# Fitting a nanobody to ribosome-binding factor A

This site on ribosome-binding factor A, from a Chloroflexota bacterium, posed a mixed chemical problem. It combined greasy side chains, charged helix surfaces and the exposed backbone of a loop and a strand, so a binder had to bury hydrocarbon without stranding polar groups. All structures and binding effects here were computed, not measured, and may be mistaken.

Target sequence: MSERRRQRVAEEIQRRASQFIREELKDPRLGFLTITGVDINSDLTHAILHVSVMGTEEEQRETMRTLQRAKGLIKRDIGDWLQIRTVPDIAFRHDTSIERGTRILQIMNTLEQEDGANAGT

Starting nanobody: QVKLEESGGGSVQTGGSLRLTCAASGRTSSIDAMGWFRQAPGKEREFVSGIRWSSGSTGYADSVKGRFTISRDNAKNTVDLQMNSLKPEDTAIYYCAALEVLYSPYRRVGLFYWGQGTQVTVSS

Here is the predicted structure of the unmutated complex.
Amino acid sequence: MSERRRQRVAEEIQRRASQFIREELKDPRLGFLTITGVDINSDLTHAILHVSVMGTEEEQRETMRTLQRAKGLIKRDIGDWLQIRTVPDIAFRHDTSIERGTRILQIMNTLEQEDGANAGT
Amino acid sequence: QVKLEESGGGSVQTGGSLRLTCAASGRTSSIDAMGWFRQAPGKEREFVSGIRWSSGSTGYADSVKGRFTISRDNAKNTVDLQMNSLKPEDTAIYYCAALEVLYSPYRRVGLFYWGQGTQVTVSS
């Protein structure tokens, strides 16, 4: 199994999942999240989407719960888009092995401050 | 799609300096921030530095503060990482990353693009 093919599938999953989350998950309490990467196994049967979430611990937990509840819909959407017989199972992991992800969130916090709660722009 | 290419890696002695460059191509108008991560052998990839594209606001990992400086060139769609006072523990593959934020009336969703990496080796 080539590493190149695995990487392409991971990139496509990331892109499509991001679009679905942006367009279809309409709960206003879903926080600002970033998909920081996708790990997919060699058989292309299981994909882990790593997620960094802005907000309080409670907002982070609520966002992760919302994603977990939506993973079946996301899997189905990816399957329809890729037109493949066996769609990888989708799991979401909070990007906690990288407290360094807080540096990414630091950049995002700067974005949030400049946007003034998004409603001002 | 956004594509990222790193350059400027190489070998230096302890105390030396290197400058890494990351060039972005493709849909670069969608980039909201760029930055650098690194991965040493047997370790997980870690954040090094980042810069917001519009404002130039920067962030650094504690381990590199005061030694590394990130800067951008909007005209060239490049980001540079100036690395001074290099130590053997800075030895790693350095990856460029770009953040795109996707907007809808309801939410924002971020996604990262990654380069293939450039090797930095600091010898004693």

Numbering runs sequentially along each chain, with no antibody scheme. The nanobody's CDR3 loop lay along target Leu33 to Thr36 and reached Ile21 and Arg22, while its framework and CDR2 met the C-terminal helix. Every edit was in the nanobody, and each mutant was compared with the template, meaning the best design so far.

## 1. Valine 109 to isoleucine, leucine 111 to phenylalanine

In CDR3, Val109 rested against target Ser18, Ile21 and Arg22, and Leu111 grazed target Gln14, Ser18, Thr34 and Ile35. The calculation strongly disfavored the mutant and gave no reliable pose. Both edits added bulk, so crowding was plausible.

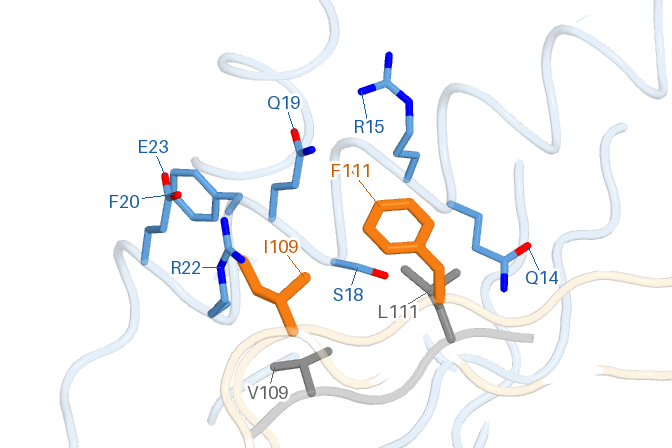
Isoleucine 109 and phenylalanine 111 overlaid on the template's pose near target Gln14, Ser18 and Arg22, with old side chains gray, new ones orange and target residues blue. These views use one predicted model apiece and draw its polar contacts as dashes; some don't hold up in repeat predictions, and the text doesn't count them.

## 2. Leucine 102 to alanine

Leu102 in CDR3 touched target Ser18 and Arg22. The mutant was expected to be a stronger binder and became the template.

Ala102 kept only the Arg22 contact, but binder Leu111 settled against target Ser18 and Ile35, and framework Phe47 reached target Leu105. Binder Arg107 lost touch with target Lys26. The gain may have come from a small reseating of the nanobody.

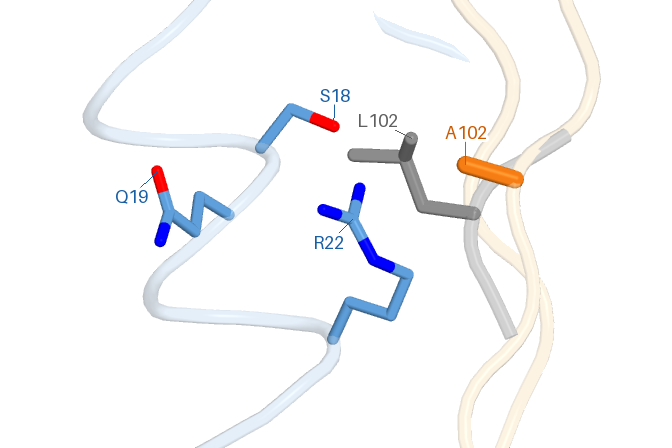
Leucine 102 to alanine, beside target Ser18, Gln19 and Arg22.

## 3. Valine 101 to phenylalanine, leucine 111 to aspartate

Val101 in CDR3 leaned on target Phe32, and Leu111 now met target Gln14, Ser18 and Ile35. This pair came out far behind in the prediction, with no trustworthy complex. The ring may have been too large, or the carboxylate costly to bury beside Ile35.

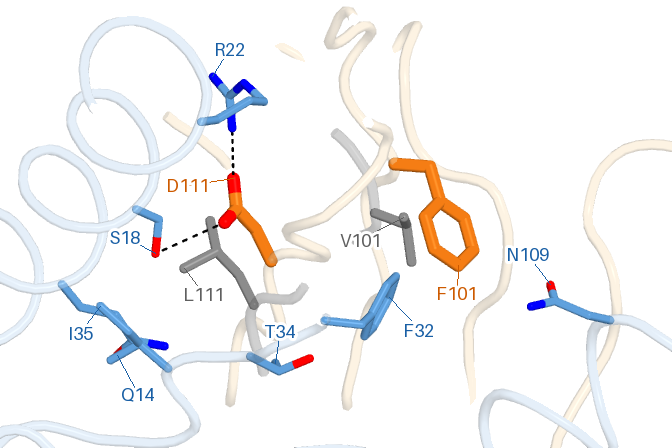
Phenylalanine 101 and aspartate 111, with target Gln14, Ser18, Phe32 and Ile35.

## 4. Arginine 108 to aspartate, glycine 110 to phenylalanine

Arg108 lay against target Phe32, while Gly110 formed backbone-to-backbone hydrogen bonds with target Leu33 and Ile35. The edits were expected to hurt badly, and the pose became uncertain. A ring could have obstructed that close backbone pairing, although the charge reversal was also a suspect.

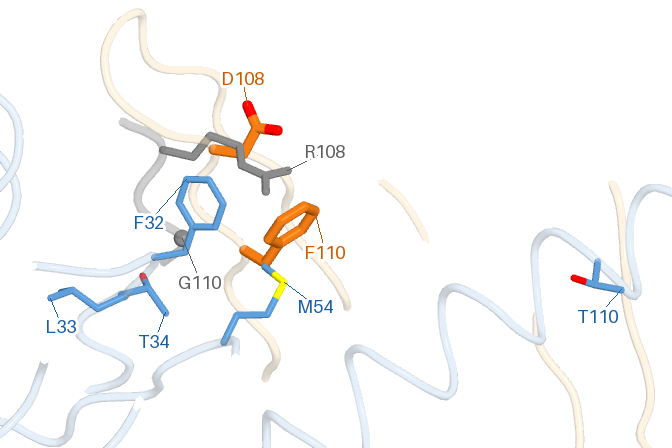
Aspartate 108 and phenylalanine 110, near target Phe32, Leu33 and Thr34.

## 5. Threonine 58 to serine, valine 109 to tyrosine

Thr58 in CDR2 only brushed target Met108, whereas Val109 nestled against target Ser18, Ile21 and Arg22. A much weaker binder was predicted, without a dependable pose. Tyrosine overfilling valine's space seemed likelier than harm from the conservative serine edit.

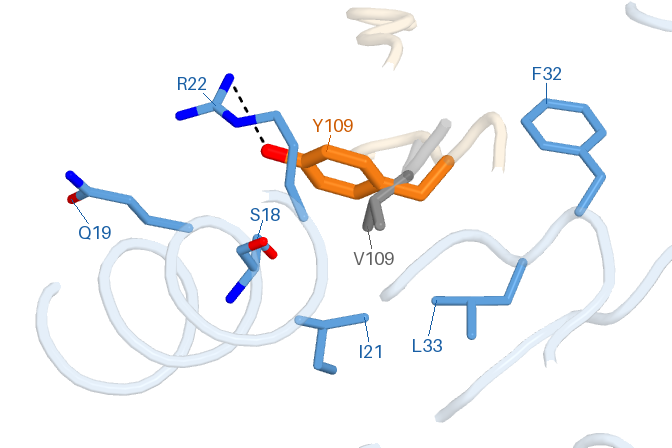
Valine 109 to tyrosine, among target Ser18, Ile21, Arg22 and Leu33.

## 6. Serine 104 to glutamate, valine 109 to glutamine

Ser104 in CDR3 touched target Arg22 and hydrogen-bonded to its backbone, and Val109 sat on the same helix. The mutant was heavily disfavored by the calculation, which found no convincing placement. Glutamate cannot donate a hydrogen bond as serine does, and glutamine may have been too long and polar beside target Ile21.

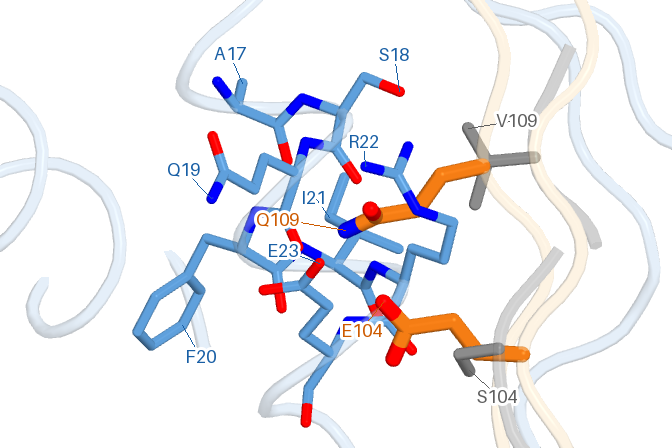
Glutamate 104 and glutamine 109 overlaid on the template's pose, by target Ser18, Ile21, Arg22 and Glu23.

## 7. Arginine 52 to threonine, serine 104 to aspartate

Arg52 in CDR2 contacted target Met108 and Glu112 and hydrogen-bonded to target Asn109. Ser104 still held the target's Arg22 backbone. The prediction put this mutant far behind and left its pose unresolved. Threonine probably lacked arginine's reach, and aspartate would be a poor partner for a backbone carbonyl.

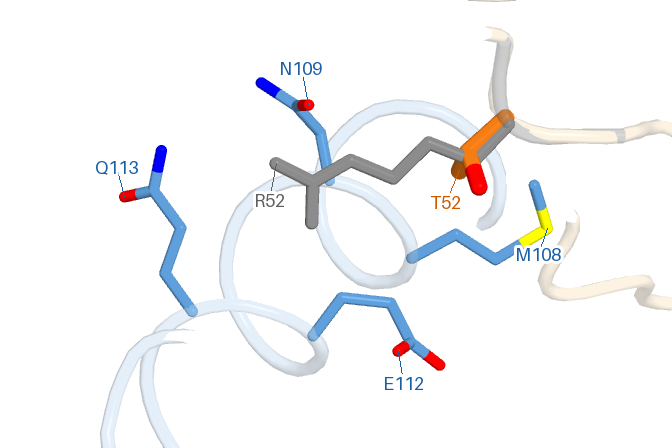
Arginine 52 to threonine overlaid on the template's pose, facing target Met108, Asn109 and Glu112.

## 8. Serine 57 to leucine

Ser57 in CDR2 made only glancing contact with target Met108. The prediction was essentially unchanged, so the template stayed. Leu57 did settle against Met108, but a greasy contact at the rim was apparently worth little.

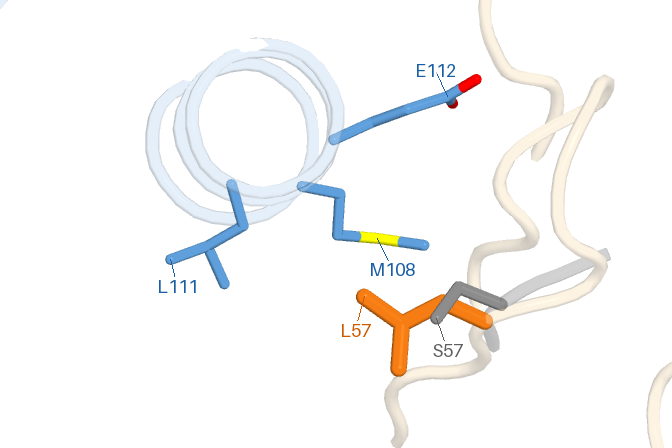
Serine 57 to leucine, near target Met108, Leu111 and Glu112.

## 9. Arginine 107 to valine, glycine 110 to tryptophan

Arg107 in CDR3 hydrogen-bonded to the backbone of target Ile21, Leu25, Asp27 and Leu30, and lay against Ile21, Arg22 and Leu30. Gly110 paired with the target strand. The mutant was expected to bind far more weakly, and no credible pose emerged. Valine could not replace arginine's hydrogen bonds, and tryptophan may have blocked the strand pairing.

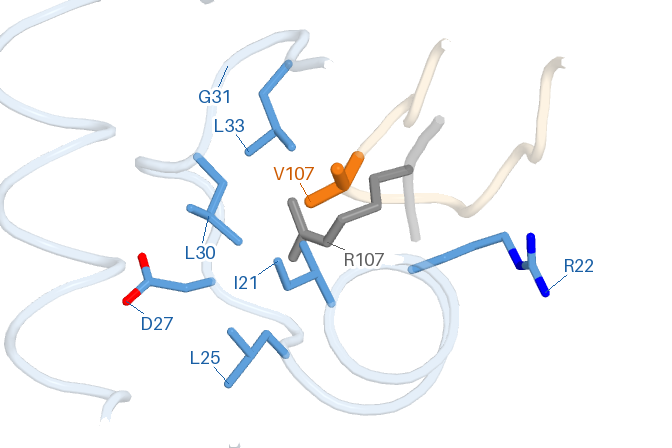
Arginine 107 to valine, with target Ile21, Leu25, Asp27 and Leu30.

## 10. Tyrosine 113 to aspartate

Tyr113, at the end of CDR3, had no persistent target contact. The edit was expected to hurt severely, and the complex could not be placed with confidence. The contacts did not explain this, though the ring may have supported the loop's own shape.

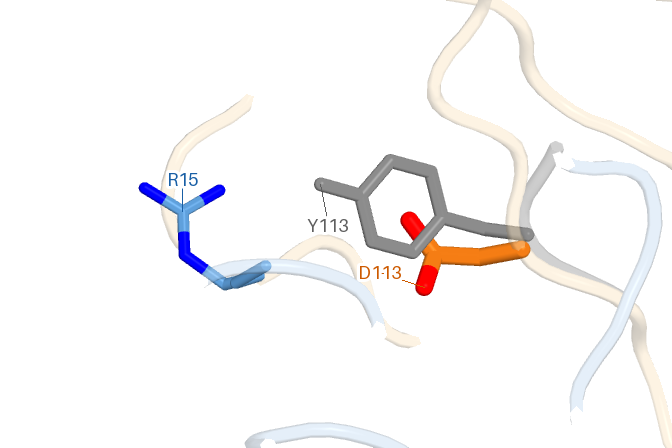
Tyrosine 113 to aspartate overlaid on the template's pose, near target Arg15.

## 11. Aspartate 32 to asparagine, phenylalanine 112 to leucine

Asp32 in CDR1 skimmed target Asn109. Phe112 in CDR3 used its backbone to bond with target Gln14 and Ile35, and touched target Thr34, Thr36, Thr102 and Leu105. The mutant came out ahead in the prediction, and both edits entered the template.

Asn32 now rested against target Asn109 and hydrogen-bonded to it, plausibly because an amide can donate as well as accept. Leu112 kept the backbone bonds but, of the other contacts, only Thr36. Binder Leu111 also lost target Ile35. Neither edit could be credited separately.

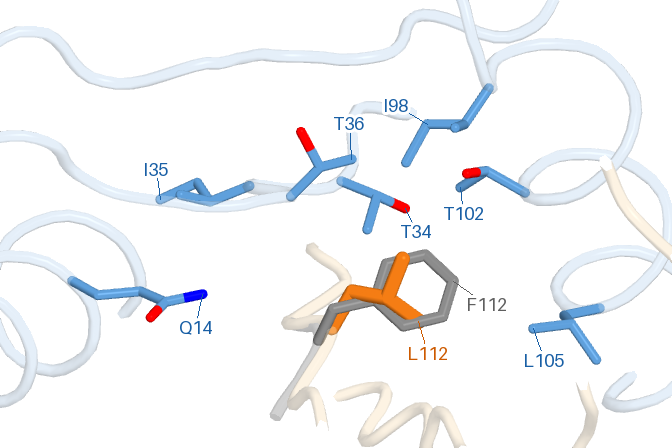
Phenylalanine 112 to leucine, with target Gln14, Ile35, Thr36, Thr102 and Leu105.

## 12. Arginine 108 to glutamine, glycine 110 to aspartate

Arg108 still met target Phe32, and Gly110 bonded to the backbone of target Leu33 and Ile35. The calculation disfavored this mutant.

Gln108 kept Phe32 and added a backbone bond to target Leu33. Asp110 preserved the strand pairing, touched target Phe32 and Thr34, and hydrogen-bonded to target Gln106. However, the binder lost its Asn32 bond to target Asn109, its Val101 contact with target Phe32 and its Arg107 bond to target Leu30. Making room for aspartate may have shifted the loop.

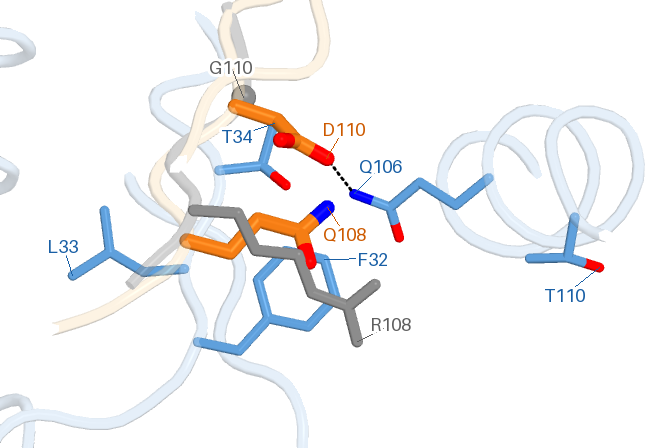
Glutamine 108 and aspartate 110, by target Phe32, Leu33, Thr34 and Gln106.

## 13. Isoleucine 51 to valine, leucine 112 to lysine

Ile51 in CDR2 lay just within reach of target Met108. Leu112 touched target Thr36 and made backbone bonds to target Gln14 and Ile35. A far weaker binder was expected, with no reliable pose. Placing lysine's charge in a sheltered, uncharged spot seemed the likelier cause.

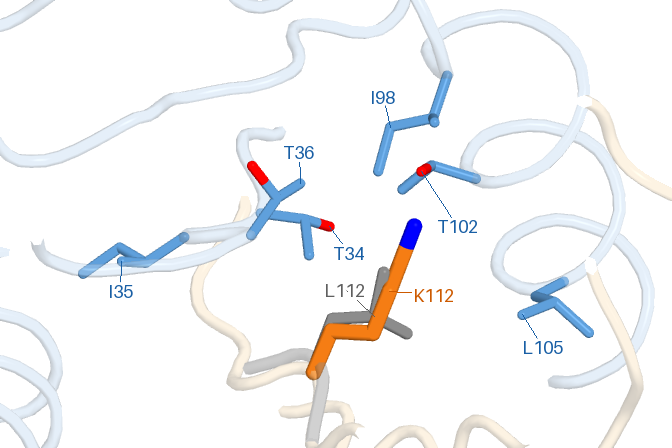
Leucine 112 to lysine overlaid on the template's pose, near target Thr36, Ile98, Thr102 and Leu105.

## 14. Tyrosine 106 to isoleucine, leucine 111 to valine

In CDR3, Tyr106 leaned on target Lys26, and Leu111 on target Gln14 and Ser18. These edits were expected to help, and both were carried forward.

Ile106 kept Lys26, while Val111 kept only Gln14. Binder Ser104 gained contact with target Glu23, and Leu112 with target Thr102. Smaller side chains may have let the loop sit closer, and valine suits an extended backbone, but the effects were not separated.

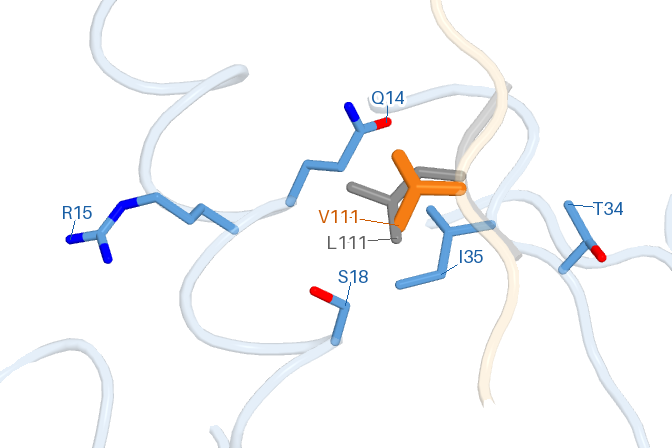
Leucine 111 to valine, beside target Gln14, Ser18 and Ile35.

## 15. Alanine 102 to leucine, tyrosine 113 to histidine

Ala102 touched target Arg22, and Tyr113 now grazed target Gln14. The mutant came out level in the prediction and was not kept.

Both new residues had the same partners, though binder Asn32 lost target Asn109 and Arg52 lost a bond to target Met108's backbone. Alanine's earlier advantage may have depended on context, or been offset here. Histidine's apparent tolerance fitted a role for a ring at binder position 113.

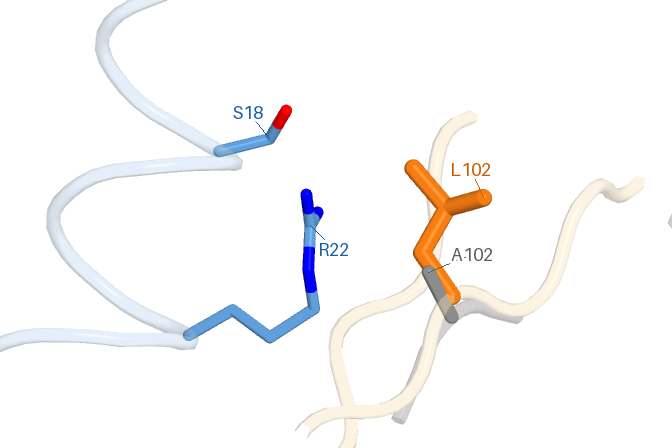
Alanine 102 to leucine, next to target Ser18 and Arg22.

## 16. Threonine 58 to leucine, arginine 107 to isoleucine

Thr58 brushed target Met108, and Arg107 bonded to the target backbone at Ile21, Leu25, Asp27 and Leu30. The calculation disfavored the mutant by a wide margin.

Leu58 remained peripheral. Ile107 still touched target Ile21, Arg22 and Leu30, but the hydrogen bonds vanished, as did binder Ser104's bond to target Arg22. Gains elsewhere, including binder Ile106 against target Pro28, did not compensate. This suggested that arginine's polar tip mattered more than its greasy stem.

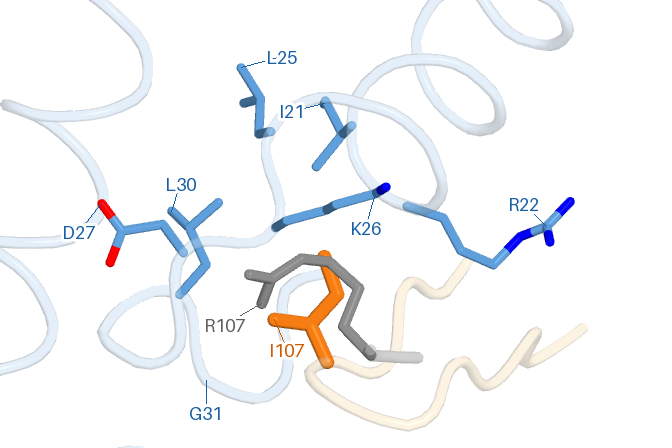
Arginine 107 to isoleucine, among target Ile21, Arg22, Leu25, Asp27 and Leu30.

## 17. Isoleucine 51 to tyrosine, serine 55 to glycine

In CDR2, Ile51 skimmed target Met108 and Ser55 hydrogen-bonded to target Glu112. The calculation had no real preference, so the template stood. Tyr51 stayed marginal and Gly55 had no lasting contact, suggesting that this exposed hydrogen bond contributed little.

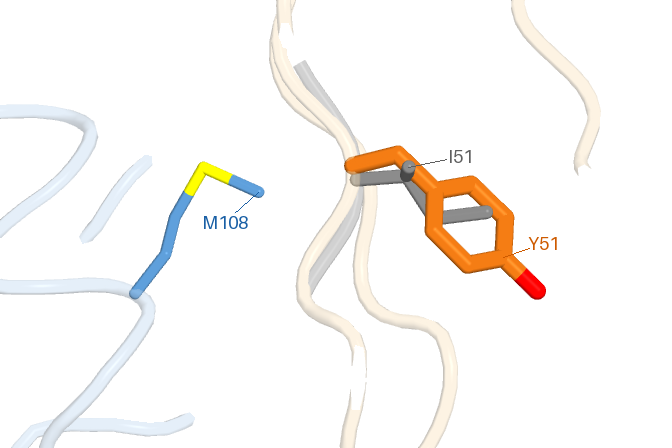
Isoleucine 51 to tyrosine, near target Met108.

## The resulting design

The best design was mutant 14, carrying Asn32, Ala102, Ile106, Val111 and Leu112. It was expected to be a much stronger binder than the start, and its modelled interface was confident.

Final nanobody: QVKLEESGGGSVQTGGSLRLTCAASGRTSSINAMGWFRQAPGKEREFVSGIRWSSGSTGYADSVKGRFTISRDNAKNTVDLQMNSLKPEDTAIYYCAALEVAYSPIRRVGVLYWGQGTQVTVSS

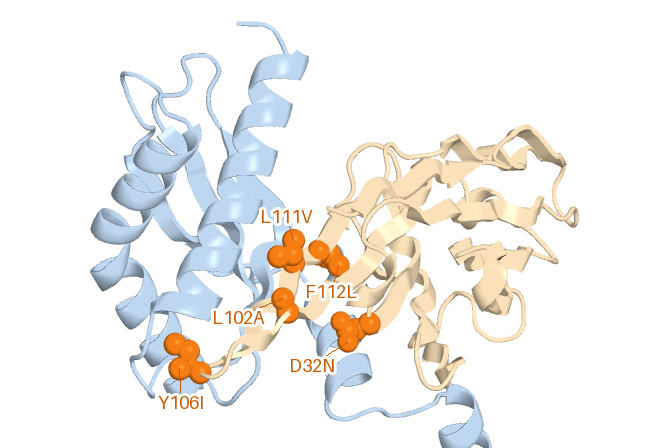
The whole final complex, with the target pale blue, the nanobody pale orange and side chains that differ from the start as orange spheres.

## What this target wants

The predictions favored a CDR3 that satisfied the target's backbone. Binder Arg107 bonded to the stretch from target Ile21 to Leu30, Ser104 to target Arg22, and Gly110 and Leu112 to the target strand at Leu33 and Ile35. On the C-terminal helix, the favored design placed Asn32 against target Asn109, Arg52 against Met108 and Glu112, and framework Phe37 and Phe47 against Leu105 and Ile104.

Around those anchors, the calculations preferred modest nonpolar side chains: valine at binder positions 101, 109 and 111, isoleucine at 106, leucine at 112 and, less firmly, alanine at 102. They argued against extra bulk at 109 to 111, acids at 104, 108, 110 and 111, lysine at 112, and a hydrophobic replacement for Arg107, although all of that evidence came from paired edits. Aspartate at 113 was disfavored on its own, so even a position with little target contact deserved caution.